The target was a DUF4242 domain-containing protein from Natrialbaceae.

Target sequence, possibly a single domain of the protein: MSEPELEDFLILRDLDEPLSGETFEAAAEGSVDAVQDLKDEGVGIRWVKSDVRTQQDGAVVGTVCHFQAEDEDTLYKHADRAGLPVTRIDRHGKTLANE

Starting nanobody (VHH), numbered sequentially like the target rather than by an antibody scheme: QVQLVESGGGLVQAGGSLRLSCAASGSIPRILKMGWYRQAPGKERELVAAIYSLGDIKYADSVKGRFTISRDNAKNTVYLQMNSLKPEDTAVYYCNFRIASSGSSFAPSEDYWGKGTPVTVSS

Folding the sequences together gives this model.
């Protein structure tokens, strides 16, 4: 069987209010569960990584998440199941870096 | 704290129907999932049906076409209409709510479970 072809997306998530690192990590567990549930249903989705955005004191204010998925609707379904916000979804382009 | 109360279980002959209901009470900031699981003796608890916040629905393959999940969001209540019941549907049925701890769009969530309502399908 061939694997379904997934597209790469970047998801901006802005929180309504800052969260402590502990509360954020507990809430992020919902993302893991939602990904697994969708995979069990045969939906093409993969959480590649998330970059966490913080204030100076370490409080979390949001994320930029890299997902591979069949389409944007899959990512909205994931977010709804995980209880996560979606501020914007864009296609993942190339990475520019200065090493 | 959240309390879930199931009702509607019982003894029914094969081919019959039952309707389960489960209402949540207590502090319920935001419901992410309402669902039904079942556990037969000696088996692990398995998903029967779930309905998510946006309305998408999942059924176990073994009940698809025979069972229908529905909800009343105003009453924080989930239902399971079970038709064409078979002896292999015999189990304790548990309602499940996944509830976020606050109304915030990024809050920890937990699964809450009812005490279970037995369903026996005789041949």
């Amino acid at each position: 069987m061939s694997e379904p072809e997934l597209e790469d997306f970047l998801i901006l998530r802005d929180l309504d209010e800052p969260l402590s690192g502990e509360t954020f990590e507990a809430a992020a567990e919902g993302s893991v569960d939602a990904v697994q549930d969708l995979k069990d249903e045969g939906v093409g989705i993969r959480w590649v990584k998330s970059d966490v955005r913080t204030q100076q004191d370490g409080a979390v204010v949001g994320t930029v998440c890299h997902f591979q998925a069949e389409d944007e609707d899959t990512l909205y379904k994931h977010a709804d199941r995980a209880g996560l916000p979606v501020t914007r979804i864009d296609r993942h382009g190339k990475t520019l870096a200065n090493e | 704290q959240v309390q879930l109360v199931e009702s509607g279980g019982g003894l029914v002959q094969a081919g019959g129907s039952l309707r389960l209901s489960c209402a949540a009470s207590g502090s319920i900031p935001r419901i992410l999932k309402m669902g039904w699981y079942r556990q037969a003796p000696g088996k692990e608890r398995e998903l029967v049906a779930a309905i998510y916040s946006l309305g998408d629905i999942k059924y176990a393959d073994s009940v698809k076409g025979r069972f229908t999940i529905s909800r009343d969001n105003a009453k924080n209540t989930v239902y399971l209409q079970m038709n064409s019941l078979k002896p292999e549907d015999t189990a304790v049925y548990y309602c499940n709510f996944r509830i976020a701890s606050s109304g915030s769009s990024f809050a920890p969530s937990e699964d809450y479970w009812g005490k279970g309502t037995p369903v026996t399908v005789s041949s």

All structures and binding outcomes described here were predicted by computation rather than measured.

In trial 1, Phe106Tyr in the binder's CDR3 essentially left predicted binding unmoved. Phe106 lay against a nonpolar patch of the target formed by Leu15, Phe24, Ala27, Ala28, Leu84 and Pro85. Tyrosine retained these contacts and also reached Leu19, but its hydroxyl found no hydrogen-bond partner on the target. The starting design remained the parent, the design on which the next change was made.

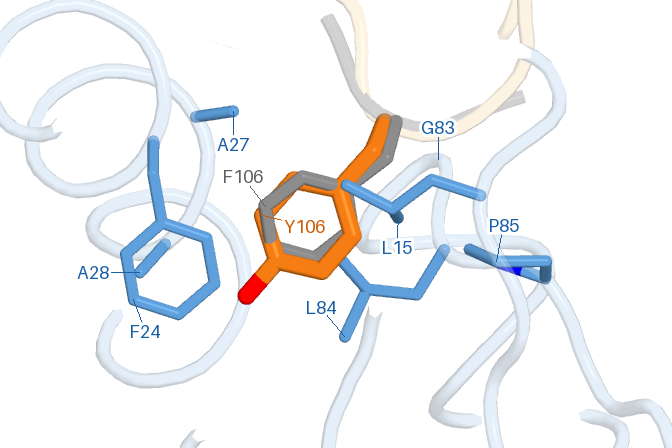
Phe106Tyr near target Leu15, Phe24, Ala27, Leu84 and Pro85, with the old side chain in gray, the new one in orange and target residues in blue. Each close-up shows one of several predicted models, with close polar atoms joined by dashes; the text goes by what most predictions agree on, which may be fewer bonds.

With Ser104Glu in CDR3 (trial 2), modelled binding came out about equal to the parent's. Serine had hydrogen-bonded to target Glu17, whereas glutamate only grazed that like-charged residue. The salt bridge from binder Lys58 to target Glu41 and the backbone hydrogen bond between binder Ser105 and target Asp16 also disappeared. These losses apparently cost little, but the change was not kept.

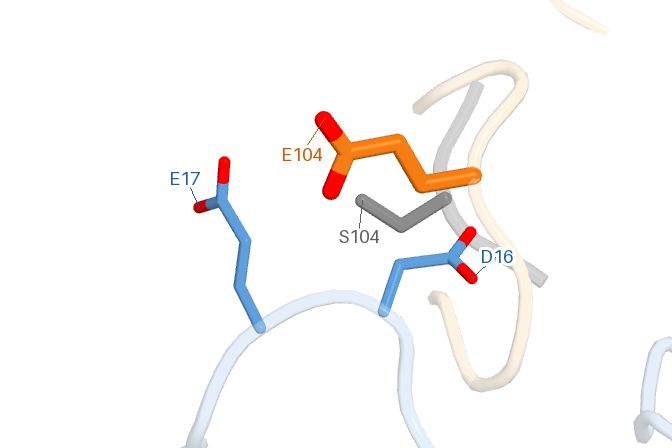
Ser104Glu beside target Asp16 and Glu17.

After Leu54Gly in CDR2 (trial 3), the complex was predicted to hold together much as before. Leucine had both rested against target Asp80 and formed a backbone hydrogen bond with it. Glycine preserved only the hydrogen bond, suggesting that a nonpolar side chain contributed little against this acidic residue. The parent kept its leucine.

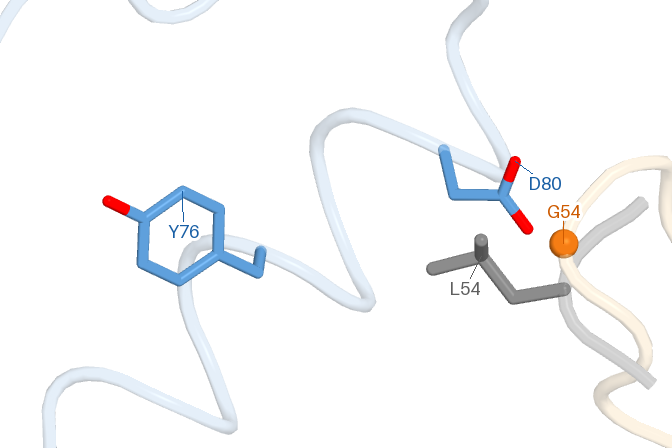
Leu54Gly with target Tyr76 and Asp80.

In trial 4, Tyr52Phe in CDR2 rendered the binder about as potent as the parent in predicted binding. Both rings packed against target Arg81, whose long side chain and flat guanidinium group offer a suitable surface for an aromatic residue. The hydroxyl therefore seemed dispensable, though removing it gave no advantage and Tyr52 stayed.

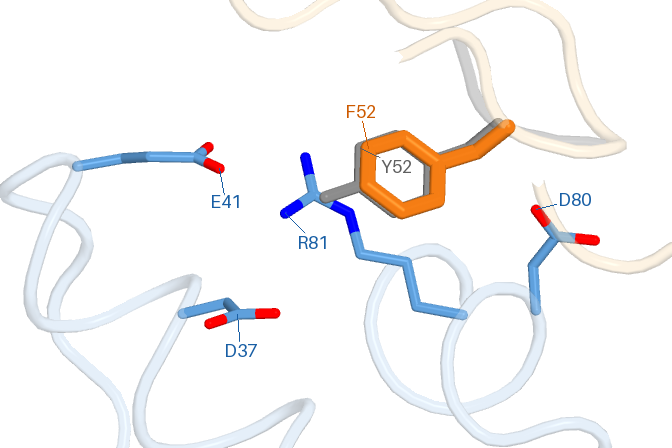
Tyr52Phe among target Asp37, Glu41, Asp80 and Arg81.

Phe106Leu (trial 5) seemed to enhance predicted affinity greatly. Leucine maintained contact with target Leu15, Phe24, Ala27 and Leu84, gave up Ala28 and Pro85, and picked up Leu19. Elsewhere, binder Ser53 gained a backbone hydrogen bond to target Asp80 and binder Ser104 settled against target Glu17, although binder Lys58 came close to the similarly charged target Arg81. A smaller, more flexible side chain may have fitted the nonpolar patch better than a rigid ring, letting the other contacts tighten. This variant became the parent.

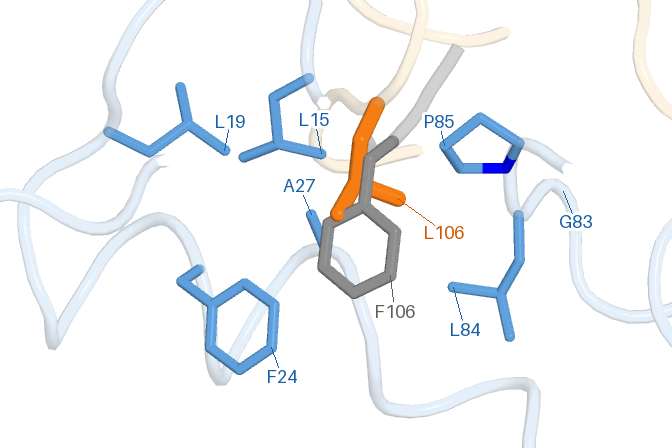
Phe106Leu with target Leu15, Leu19, Phe24, Ala27, Leu84 and Pro85.

In trial 6, Leu106Ile pushed predicted binding sharply downward. Isoleucine still touched target Leu15, Phe24, Ala27 and Leu84 but missed Leu19, and the contacts that Ser53, Lys58 and Ser104 had acquired in trial 5 were lost. Because the two residues are isomers, shape was the likely cause: isoleucine branches at the β-carbon, next to the backbone, and leucine one carbon farther out. Leu106 was retained.

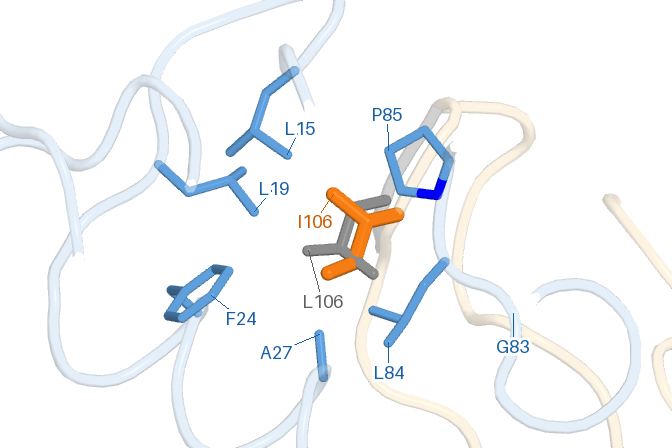
Leu106Ile with target Leu15, Leu19, Phe24, Ala27, Leu84 and Pro85.

With Leu106Val (trial 7), computed binding came out far weaker than the parent's. Valine contacted target Leu15, Leu19, Phe24 and Pro85 but lost Ala27 and Leu84, and neighboring binder Ser105 no longer rested on Pro85. Shorter than leucine and β-branched like isoleucine, it probably filled the patch poorly despite still reaching Leu19. The change was discarded.

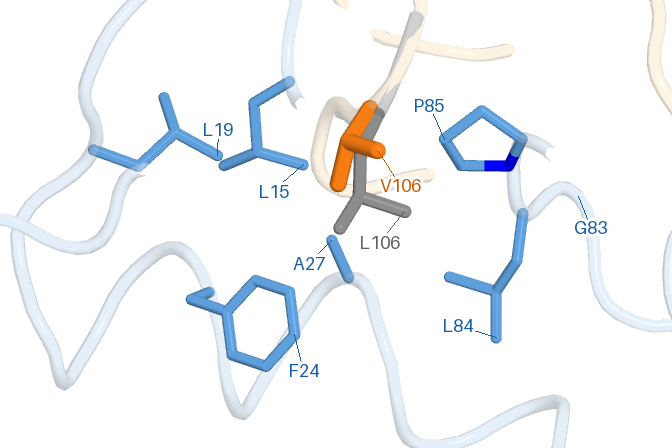
Leu106Val with target Leu15, Leu19, Phe24, Ala27, Leu84 and Pro85.

Following Ile57Lys in CDR2 (trial 8), the modelled complex stayed about as strong as before. Neither isoleucine nor lysine made a persistent contact with the target, so the added positive charge presumably had nothing to act on. The parent was unchanged.

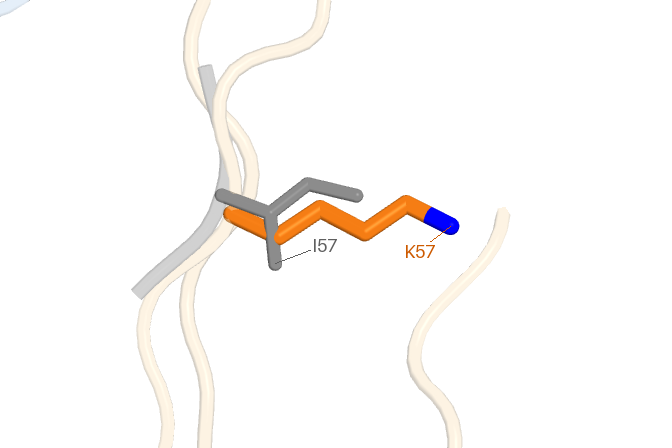
Ile57Lys, with no target residue near enough to be drawn.

In trial 9, Tyr52Thr made the binder far less potent than the parent in predicted binding. Tyrosine had lain against target Arg81, but the threonine variant could not be placed on the target with confidence, leaving its contacts unknown. Since phenylalanine had been tolerated here, the loss of the aromatic ring was the probable cause. Tyr52 was kept.

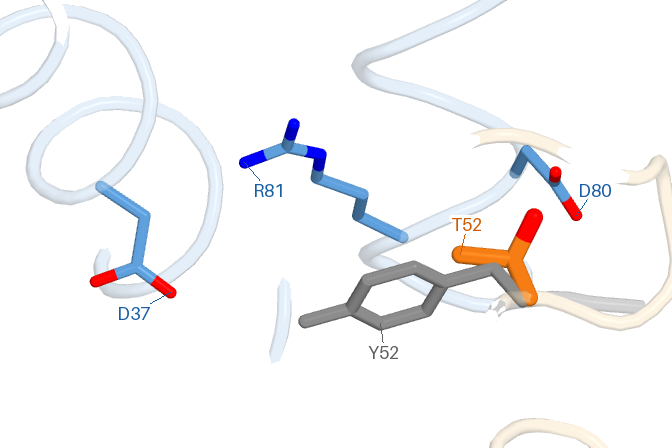
Tyr52Thr laid onto the parent's pose, with target Asp37, Asp80 and Arg81.

Asp56Ala in CDR2 (trial 10) appeared to diminish computed affinity severely. Aspartate had packed against target Lys77 and formed a salt bridge with target Arg81, placing a negative charge by basic residues one helical turn apart. Alanine could supply neither the charge nor the reach, and no reliable binding arrangement emerged. The change was dropped.

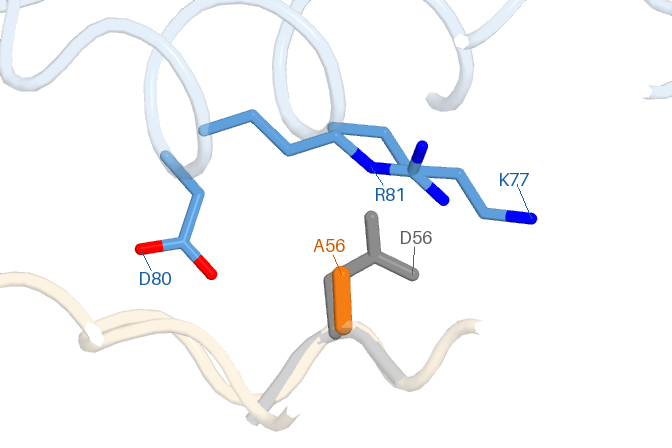
Asp56Ala laid onto the parent's pose, with target Lys77, Asp80 and Arg81.

In trial 11, Asp56Ile drove predicted binding steeply down. Isoleucine offered more nonpolar surface than alanine but could not replace the salt bridge to target Arg81, and the binder's position was again uncertain. Restoring bulk without charge was evidently insufficient, and Asp56 remained.

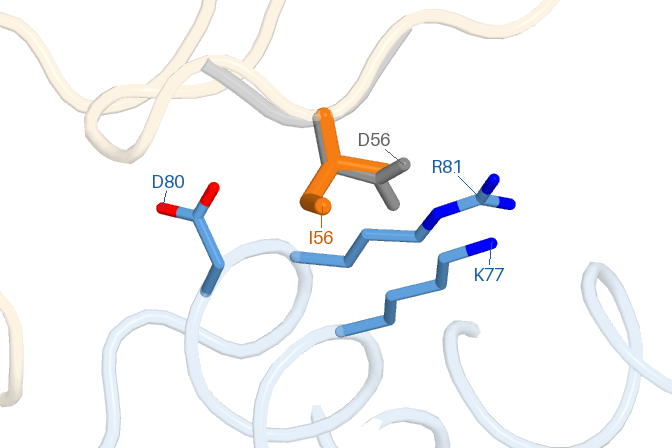
Asp56Ile laid onto the parent's pose, with target Lys77, Asp80 and Arg81.

With Asp56Trp (trial 12), binding was modelled as much weaker than the parent's. An indole ring can in principle stack against lysine or arginine, yet this variant gave no dependable pose and was set aside. Small, branched and aromatic replacements had all fared poorly, pointing to the carboxylate beside target Lys77 and Arg81 as the feature that mattered.

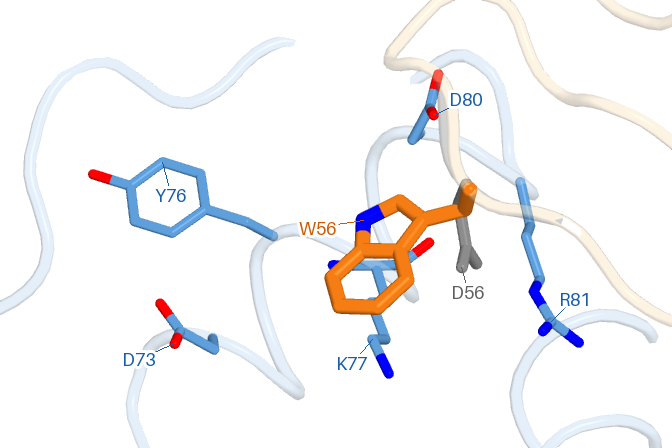
Asp56Trp laid onto the parent's pose, with target Asp73, Tyr76, Lys77, Asp80 and Arg81.

Owing to Ser53Gln in CDR2 (trial 13), the predicted complex strengthened. Serine had hydrogen-bonded to target Asp80 through both its side chain and its backbone, and glutamine kept only the backbone bond. Binder Leu32, in CDR1, also lost its contact with target Gly83. These contact changes did not explain the gain, though they suggested that the serine hydroxyl was not required. The variant became the parent, carrying Gln53 together with Leu106.

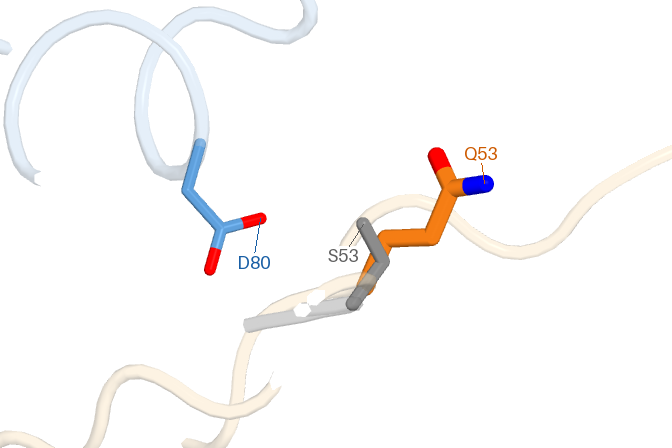
Ser53Gln beside target Asp80.

In trial 14, Leu106Tyr left the binder far less potent than the parent, as modelled. In this parent, leucine touched target Leu15, Leu19, Phe24, Ala27, Leu84 and Pro85. Tyrosine kept all of these and added Ala28, and binder Leu32 returned to target Gly83. However, target Asp80 lost its packing with binder Tyr52 and its backbone hydrogen bonds with binder Gly55 and Asp56. The larger ring may have shifted the binder enough to loosen CDR2, consistent with tyrosine having only matched phenylalanine in trial 1. Leucine stayed.

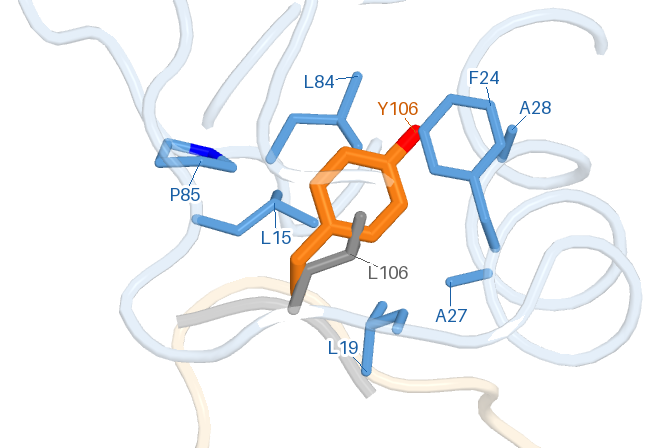
Leu106Tyr with target Leu15, Leu19, Phe24, Ala27, Ala28, Leu84 and Pro85.

Pro108Tyr in CDR3 (trial 15) seemed to reduce predicted affinity greatly. Proline had sat against Thr23, Ala26 and Ala27 on a target helix, while tyrosine touched only Ala26, and binder Lys58 lost its packing against target Arg81. Proline's compact ring probably suited this surface of small side chains, and its constrained backbone may have helped to position nearby Leu106. The change was not carried forward.

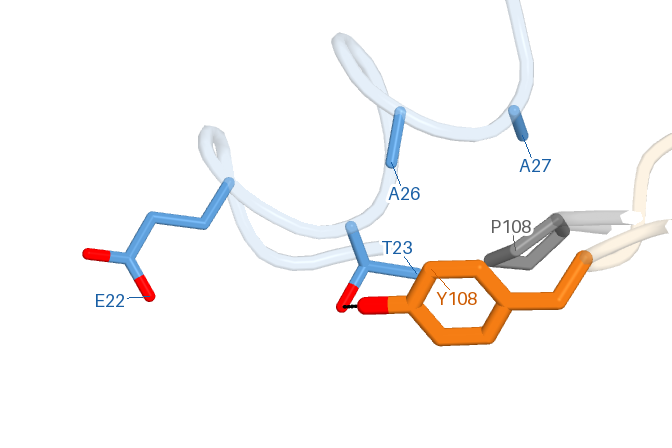
Pro108Tyr with target Glu22, Thr23, Ala26 and Ala27.

In trial 16, Leu106Arg sent predicted binding far lower. Leucine had occupied the nonpolar patch around target Leu15, Phe24 and Leu84, whereas the arginine variant yielded no trustworthy placement. A long, charged side chain would be costly to bury among these residues, which likely accounted for the result. The parent was retained.

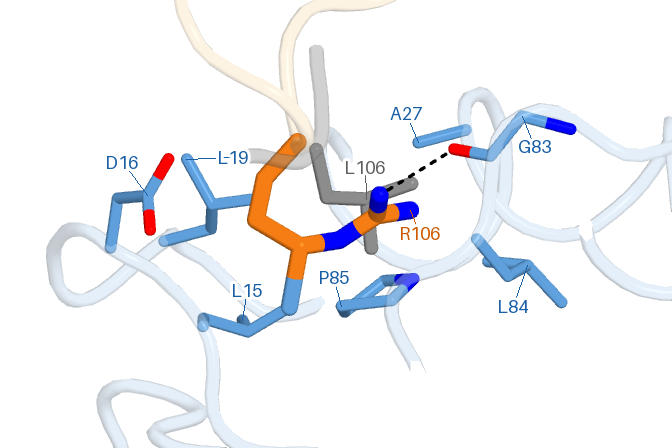
Leu106Arg laid onto the parent's pose, with target Leu15, Asp16, Leu19, Ala27, Leu84 and Pro85.

The best design overall was Ser53Gln/Phe106Leu, which had a confidently modelled interface and was predicted to bind far better than the starting nanobody.

Final sequence: QVQLVESGGGLVQAGGSLRLSCAASGSIPRILKMGWYRQAPGKERELVAAIYQLGDIKYADSVKGRFTISRDNAKNTVYLQMNSLKPEDTAVYYCNFRIASSGSSLAPSEDYWGKGTPVTVSS

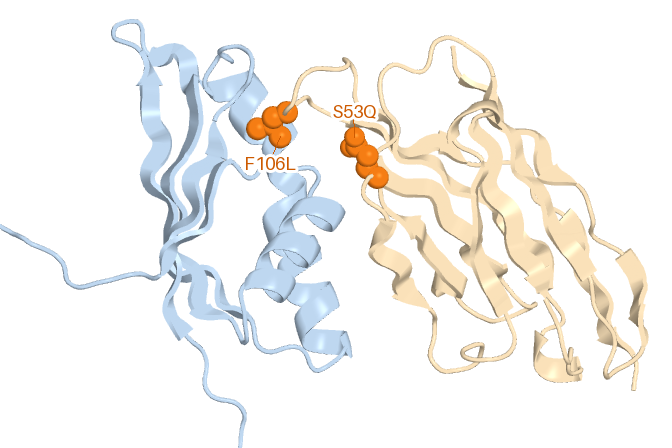
The whole final complex, with the target in pale blue, the binder in pale orange and the side chains that differ from the start as orange spheres.

Taken together, the predictions favored a binder that engaged a nonpolar patch with CDR3 and a charged helix with CDR2. In CDR3, they favored leucine at position 106, against target Leu15, Leu19, Phe24, Ala27, Leu84 and Pro85, and compact proline at 108, against target Thr23, Ala26 and Ala27. In CDR2, they favored an aromatic ring at 52 and aspartate at 56, both meeting target Arg81, along with glutamine over serine at 53. The backbone of binder residues 53 to 56 hydrogen-bonded to target Asp80 in the final model. Binder Lys58, salt-bridged to target Asp37 and Glu41, and binder Ser105, hydrogen-bonded to target Asp16, were never varied, so their importance was untested. Positions 54, 57 and 104 each tolerated the one change tried. The predictions argued against aromatic, β-branched or positively charged residues at 106, a bulky ring at 108, loss of the ring at 52 and loss of the negative charge at 56.